How does a small helical protein grip a long, greasy surface with polar groups scattered through it? That was the problem posed by this mostly helical site on an L-2-amino-thiazoline-4-carboxylic acid hydrolase-like protein from Panacagrimonas. Nobody measured binding here, and every structure and outcome was computed.

Target sequence: MAISPYELYKAQAEILVPVVRALLEEMGPERTHALVSKAIGPYFHDMGKTIYPQLGGADFGAKINELWKMYNVDGTFDYTIEQQNDKSLYARVDRCGFAEMYRGLNAPELGFLLCCGQDYPLTDGMHDGAVMQRPKTMMQGHDHCEFRWDVHEDPAQRSAERGKELARVSVEQLRLLAKEAAKKKAPTAQ

Starting minibinder, 86 residues: NDLIDKLLIANFILSILALLVAIVDEMGDDGDPEKLAKAVAKVVKALIKEVKKFSDDFDEKQQKQVKKQLDKLKSFLKSYGFDVDD

Modelled complex:
Amino acid sequence: MAISPYELYKAQAEILVPVVRALLEEMGPERTHALVSKAIGPYFHDMGKTIYPQLGGADFGAKINELWKMYNVDGTFDYTIEQQNDKSLYARVDRCGFAEMYRGLNAPELGFLLCCGQDYPLTDGMHDGAVMQRPKTMMQGHDHCEFRWDVHEDPAQRSAERGKELARVSVEQLRLLAKEAAKKKAPTAQ
Amino acid sequence: NDLIDKLLIANFILSILALLVAIVDEMGDDGDPEKLAKAVAKVVKALIKEVKKFSDDFDEKQQKQVKKQLDKLKSFLKSYGFDVDD
Repeated sequence: MAISPYELYKAQAEILVPVVRALLEEMGPERTHALVSKAIGPYFHDMGKTIYPQLGGADFGAKINELWKMYNVDGTFDYTIEQQNDKSLYARVDRCGFAEMYRGLNAPELGFLLCCGQDYPLTDGMHDGAVMQRPKTMMQGHDHCEFRWDVHEDPAQRSAERGKELARVSVEQLRLLAKEAAKKKAPTAQ
Repeated sequence: NDLIDKLLIANFILSILALLVAIVDEMGDDGDPEKLAKAVAKVVKALIKEVKKFSDDFDEKQQKQVKKQLDKLKSFLKSYGFDVDD
């Protein structure tokens, strides 16, 4: 691969963080969340749809394993595959280069929307039955990331699980946007 | 390999463009435009450089979409007194 996913995401962050900060000041967390999510999510979904058939592997779990390898060509993550079968992959991350990068921009709160949050439309685009659940991220401040991908063959169950996870994530995205907005109000000496 | 590189580049450029266009469309409704327009103008200047750098990696449909979106951004920014020509 001639292009580094890390370097592209870093360039994206360096471009987007200042403009999203200005947007947040102008219209607040709720409008910013809606506008950003509607604008960029579909492109990550399209990328997921297009990239998935290009991944090696005979089944879903093998393809997600290959996705990790692709994103990690420069050692962006210290990750461990904890479980894998034909319909699932569970991973733990003990170092996330994207979280380190967003903290270098003093913007992990924005990284949870702009970077971590886009893994959900990416997953949805890759496979109609797939659901990603991620209760912990280092971007949020946890000491590790916990990833779970599962294929649900029942469309109603898949939709319920996607909806439940997206609702949980949206609440946290809004909380972190509000936290980012509060930093500019009074970056105290504490 | 080569197709994956083009997908990553397209996502990088097109997602930024889409957000900038969405911001511009929102500002036309009721925004306070000047500080946000200045931030958008700065990004558009940087993005024009990236578009030129990666121009050969876009297919015909993507090139047309990029041109359309950049023209919209340039026109809007000009109305606020910003010239972002390359």

Each design added mutations to the baseline, the best binder so far. Residues belong to the binder unless identified as the target's.

## Design 1

L to F at position 8, with Q to R at position 65, left computed binding about level. F8 reached target residues including Y9, I51 and M70, where leucine had only grazed the surface, and R65 preserved a hydrogen bond to target Y43. The extra contact brought no net gain, so the baseline stood.

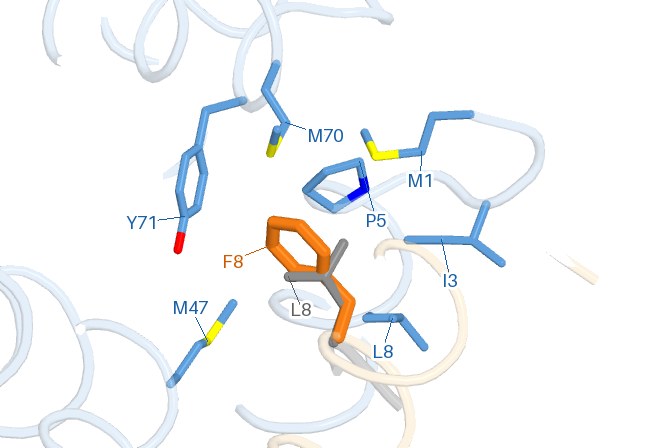
L to F at position 8, with the old side chain gray, the new orange, and target residues including M47, M70 and Y71 blue. In every panel, a dashed line is a polar contact in that particular model; only those that persist from model to model count as bonds in the text.

## Design 2

I to H at position 4 and S to I at position 15 ranked far worse. H4 kept target M70 but let go of Q54. I15 added contact with target F44 while surrendering serine's hydrogen bond to target Q12, possibly leaving that amide unsatisfied.

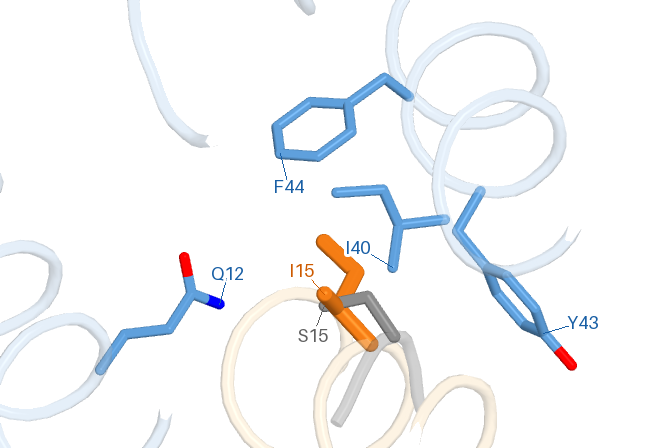
S to I at position 15, beside target Q12, I40, Y43 and F44.

## Design 3

With A to Y at position 22 and Q to L at position 65, computed binding fell sharply. No reliable complex emerged. Tyrosine may have been too large where alanine met target L35, and leucine could not replace glutamine's hydrogen bond to target Y43.

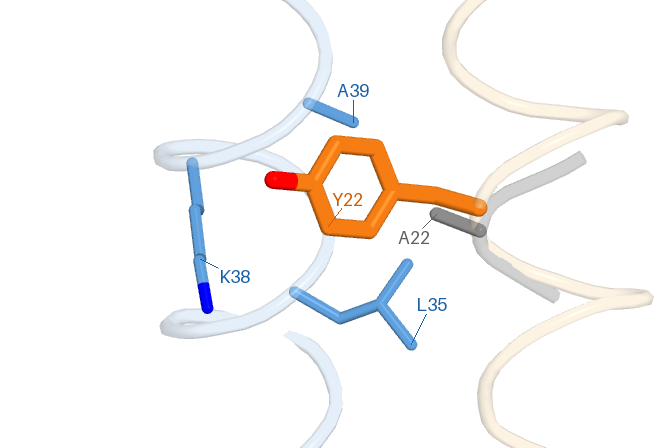
A to Y at position 22, near target L35, K38 and A39.

## Design 4

I to W at position 4 and K to H at position 35 strengthened the modelled interaction. Isoleucine had touched target Q54 and M70, whereas tryptophan lay against target M47, I51, L67, M70 and Y71. H35 replaced a salt bridge to target E25 with a hydrogen bond. A broad ring filling a hydrophobic pocket seemed the likelier explanation, though neither mutation was tried alone. Both entered the baseline.

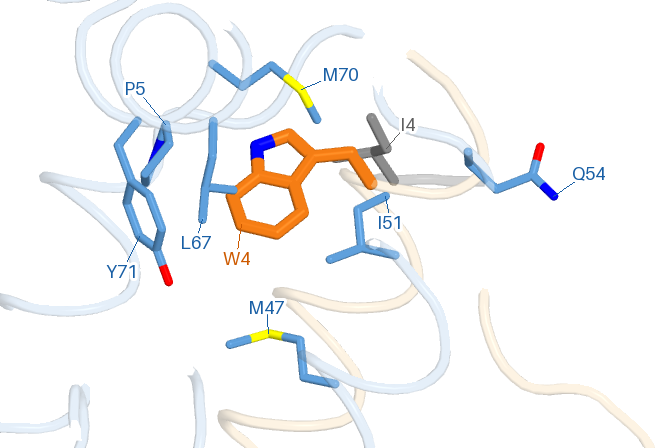
I to W at position 4, among target M47, I51, L67, M70 and Y71.

## Design 5

E to D at position 26, with P to N at position 33, ranked better. The shorter acid retained the salt bridge to target R31 and contact with target L35, but lost target M27. In the binder's loop, N33 scarcely reached target E26, where proline had rested. These contacts did not explain the gain. Both mutations were carried forward.

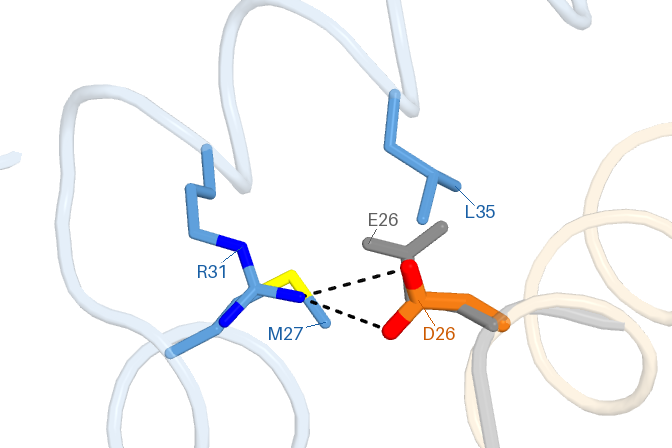
E to D at position 26, with target M27, R31 and L35.

## Design 6

I to V at position 9 plus A to T at position 18 was expected to hurt. V9 still touched target I3, while T18 added contact with target A39 and a hydrogen bond to target Y43. Perhaps the cost lay within the binder, since valine and threonine are poor helix formers.

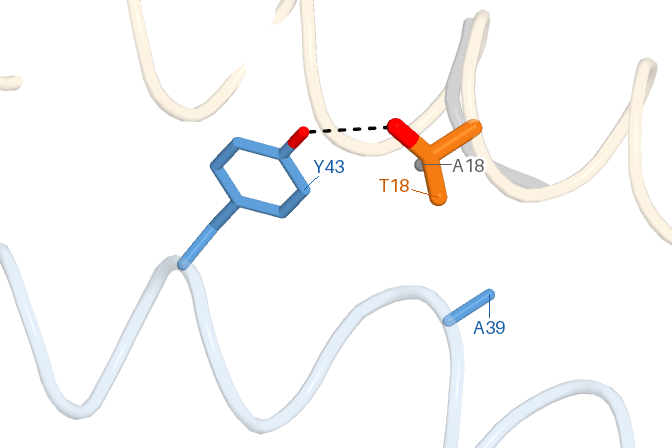
A to T at position 18, beside target A39 and Y43.

## Design 7

A to G at both positions 10 and 22 made the modelled interaction much weaker. Position 10 had no lasting target contact either way, and G22 nearly lost alanine's hold on target L35. Two flexible glycines probably also loosened the main binding helix.

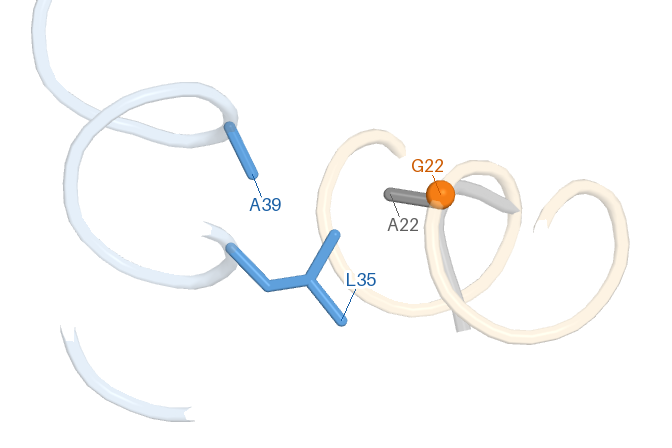
A to G at position 22, near target L35 and A39.

## Design 8

L to F at position 8 returned, now with Y to N at position 80, and computed binding went down. F8 moved from leucine's partner, target P5, onto the patch occupied by W4, which lost target M47 and L67. The rings may have competed, although position 80, away from the interface, could have affected the fold.

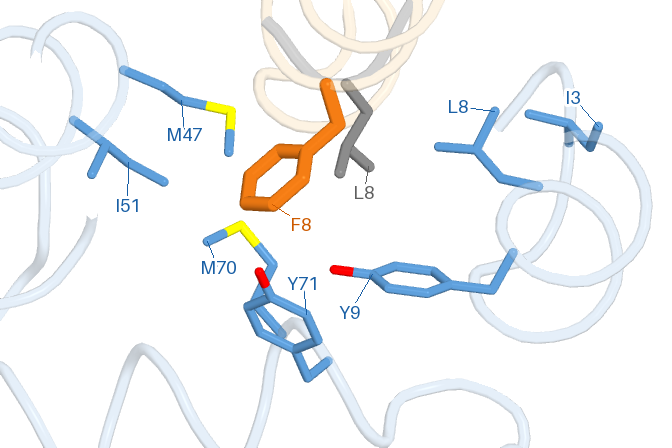
L to F at position 8, among target M47, I51, M70 and Y71.

## Design 9

The design with N to I at position 1 and W to L at position 4 was predicted to bind more weakly. Position 1 hardly engaged the target in either form. L4 kept target I51, M70 and Y71 but lost M47 and L67, consistent with that pocket preferring a larger side chain.

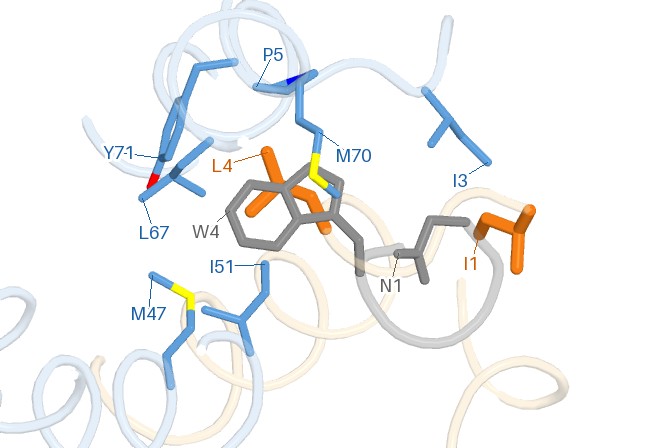
W to L at position 4 and N to I at position 1, with target M47, I51, L67, M70 and Y71.

## Design 10

F to I at position 12 and A to I at position 18 ranked far worse. I12 gained target Y9 but gave up the ring's contacts with target A11 and I15. I18 put a branched side chain against target A39 and Y43. Lost aromatic packing, crowding, or both could have been responsible.

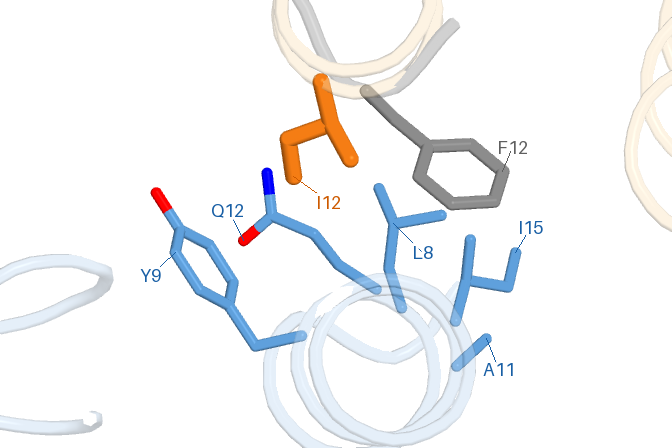
F to I at position 12, beside target L8, Y9, A11, Q12 and I15.

## Design 11

N to I at position 11, with L to I at position 19, barely moved computed binding. I11 lost asparagine's hydrogen bond to the backbone of target Y43 but stayed against target F44 and M47. Position 19 exchanged target V36 and A39 for L16 and I40, apparently an acceptable hydrophobic trade. Neither mutation was kept.

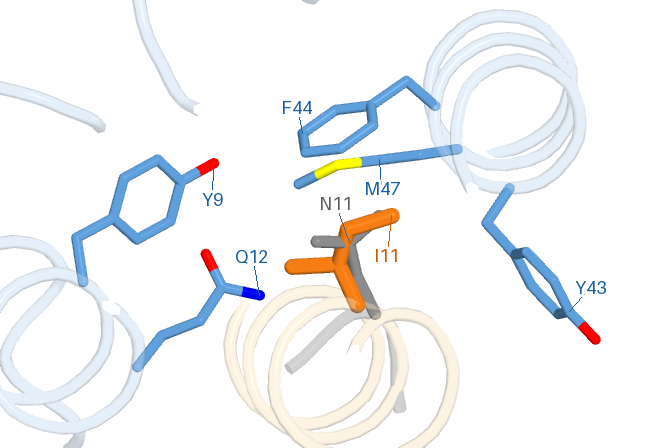
N to I at position 11, near target Q12, Y43, F44 and M47.

## Design 12

After L to M at position 3 and L to R at position 36, the modelled interaction weakened greatly. M3 lost contact with target Q54. R36 formed a salt bridge with target E26 but abandoned target A22 and L23, and H35 lost its hydrogen bond. The charge pair was probably a poor substitute for leucine's packing.

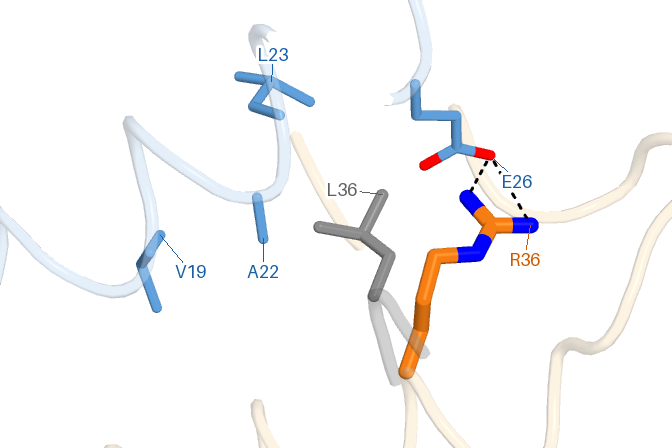
L to R at position 36, with target V19, A22, L23 and E26.

## Design 13

I to K at position 16 and F to W at position 54 ranked about level with the baseline, which stayed. K16 lost target I15 but hydrogen-bonded to target Q12 as S15 stopped doing so, perhaps compensating. The ring at position 54 shifted from target L8 to target I3.

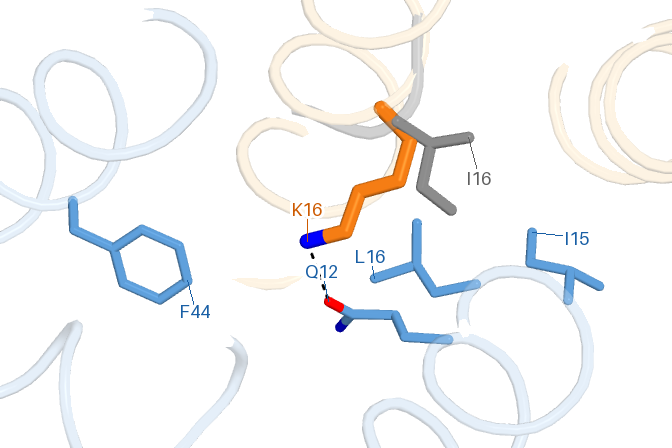
I to K at position 16, beside target Q12, I15 and L16.

## Design 14

N to H at position 11 plus I to K at position 23 sent computed binding far down. The binder could not be placed with confidence. Lysine may have buried a charge where isoleucine met target L23, or histidine may have fitted poorly against target F44 and M47.

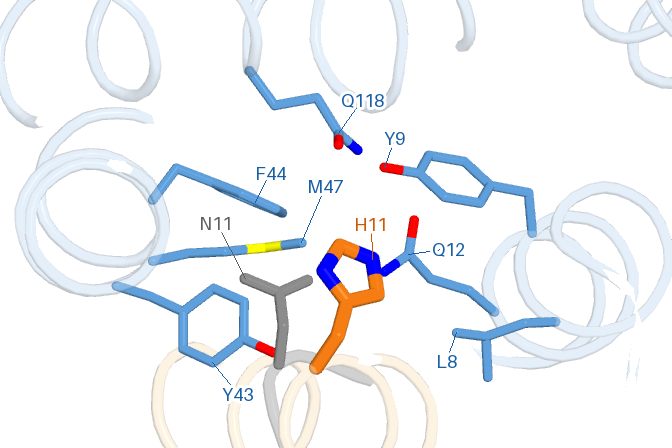
N to H at position 11, among target Q12, Y43, F44 and M47.

## Design 15

A to W at position 18 and A to L at position 22 were together expected to hurt badly. The prediction gave no trustworthy arrangement. The alanines had sat against target Y43 and L35 respectively, so added bulk plausibly pushed the helices apart.

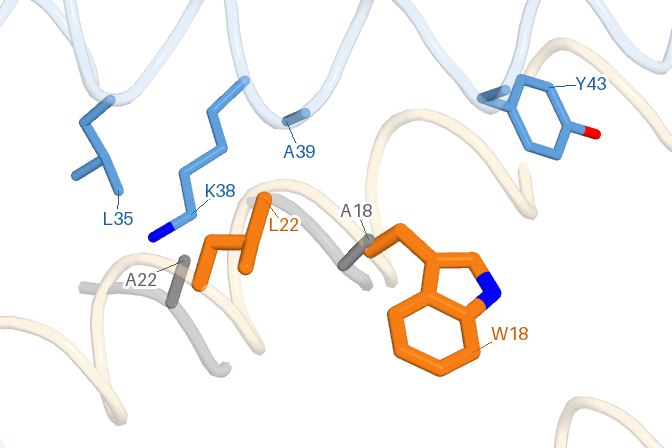
A to W at position 18 and A to L at position 22, near target L35, K38, A39 and Y43.

## Design 16

L to T at position 7 and D to I at position 26 left the modelled interaction essentially unchanged. T7 kept leucine's partners, target M47, T50 and I51. I26 lost the salt bridge to target R31 but reached target M27, suggesting that packing could stand in for charge. The baseline remained.

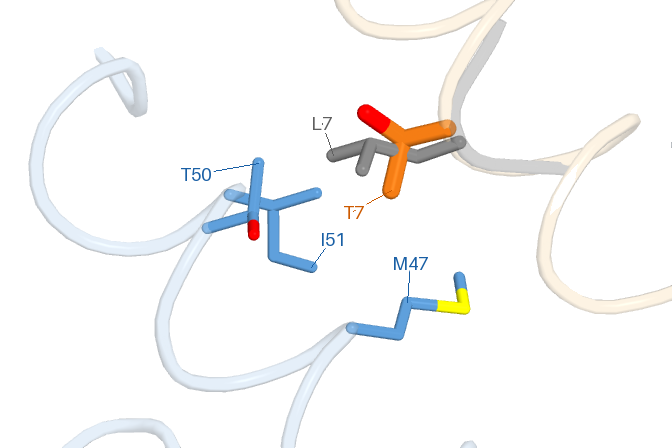
L to T at position 7, with target M47, T50 and I51.

## Design 17

With D to K at position 5 and N to V at position 11, the ranking held roughly steady. K5 lost a hydrogen bond to the backbone of target I3. V11 lost another, to that of target Y43, while still touching target F44 and M47. Neither bond appeared essential, and neither mutation was retained.

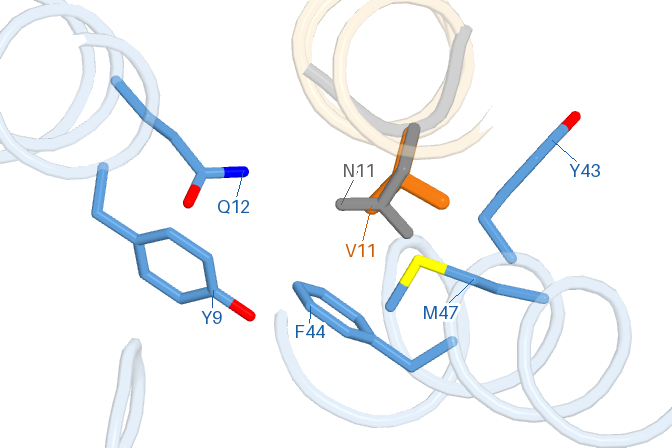
N to V at position 11, beside target Y43, F44 and M47.

## The resulting binder

The best was design 5, which ranked far better than the start. It carried I to W at position 4, E to D at position 26, P to N at position 33 and K to H at position 35.

Final sequence: NDLWDKLLIANFILSILALLVAIVDDMGDDGDNEHLAKAVAKVVKALIKEVKKFSDDFDEKQQKQVKKQLDKLKSFLKSYGFDVDD

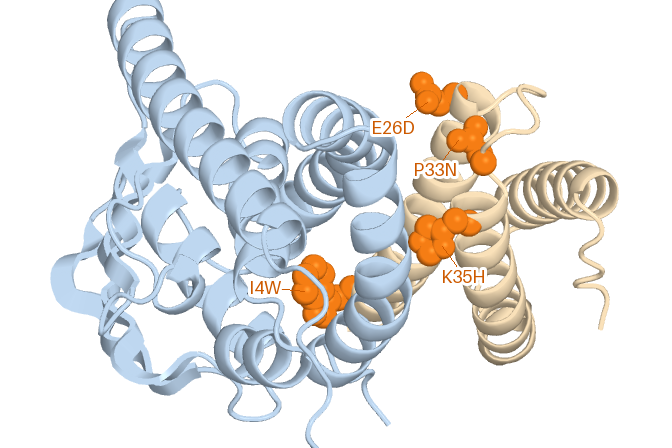
The whole final complex, with the target pale blue, the binder pale orange and the side chains that differ from the start as orange spheres.

So what did this target want? Mutations came in pairs, so each preference was an inference. The predictions favored a hydrophobic face along the binder's first helix, with large aromatics at two points: W4 in the pocket around target M47, L67 and Y71, and F12 against target A11 and I15. They favored small alanines at positions 18 and 22, a hydrogen-bonding partner such as S15 for target Q12, and aliphatic side chains at positions 23 and 36 against target L23.

Positions 5, 7, 16, 19 and 26 tolerated change, and position 11 accepted isoleucine or valine. The things to avoid, on these predictions, were glycines in the binding helix, bulk or branching at positions 18 and 22, and positive charge in place of the hydrophobic packing at positions 23 and 36.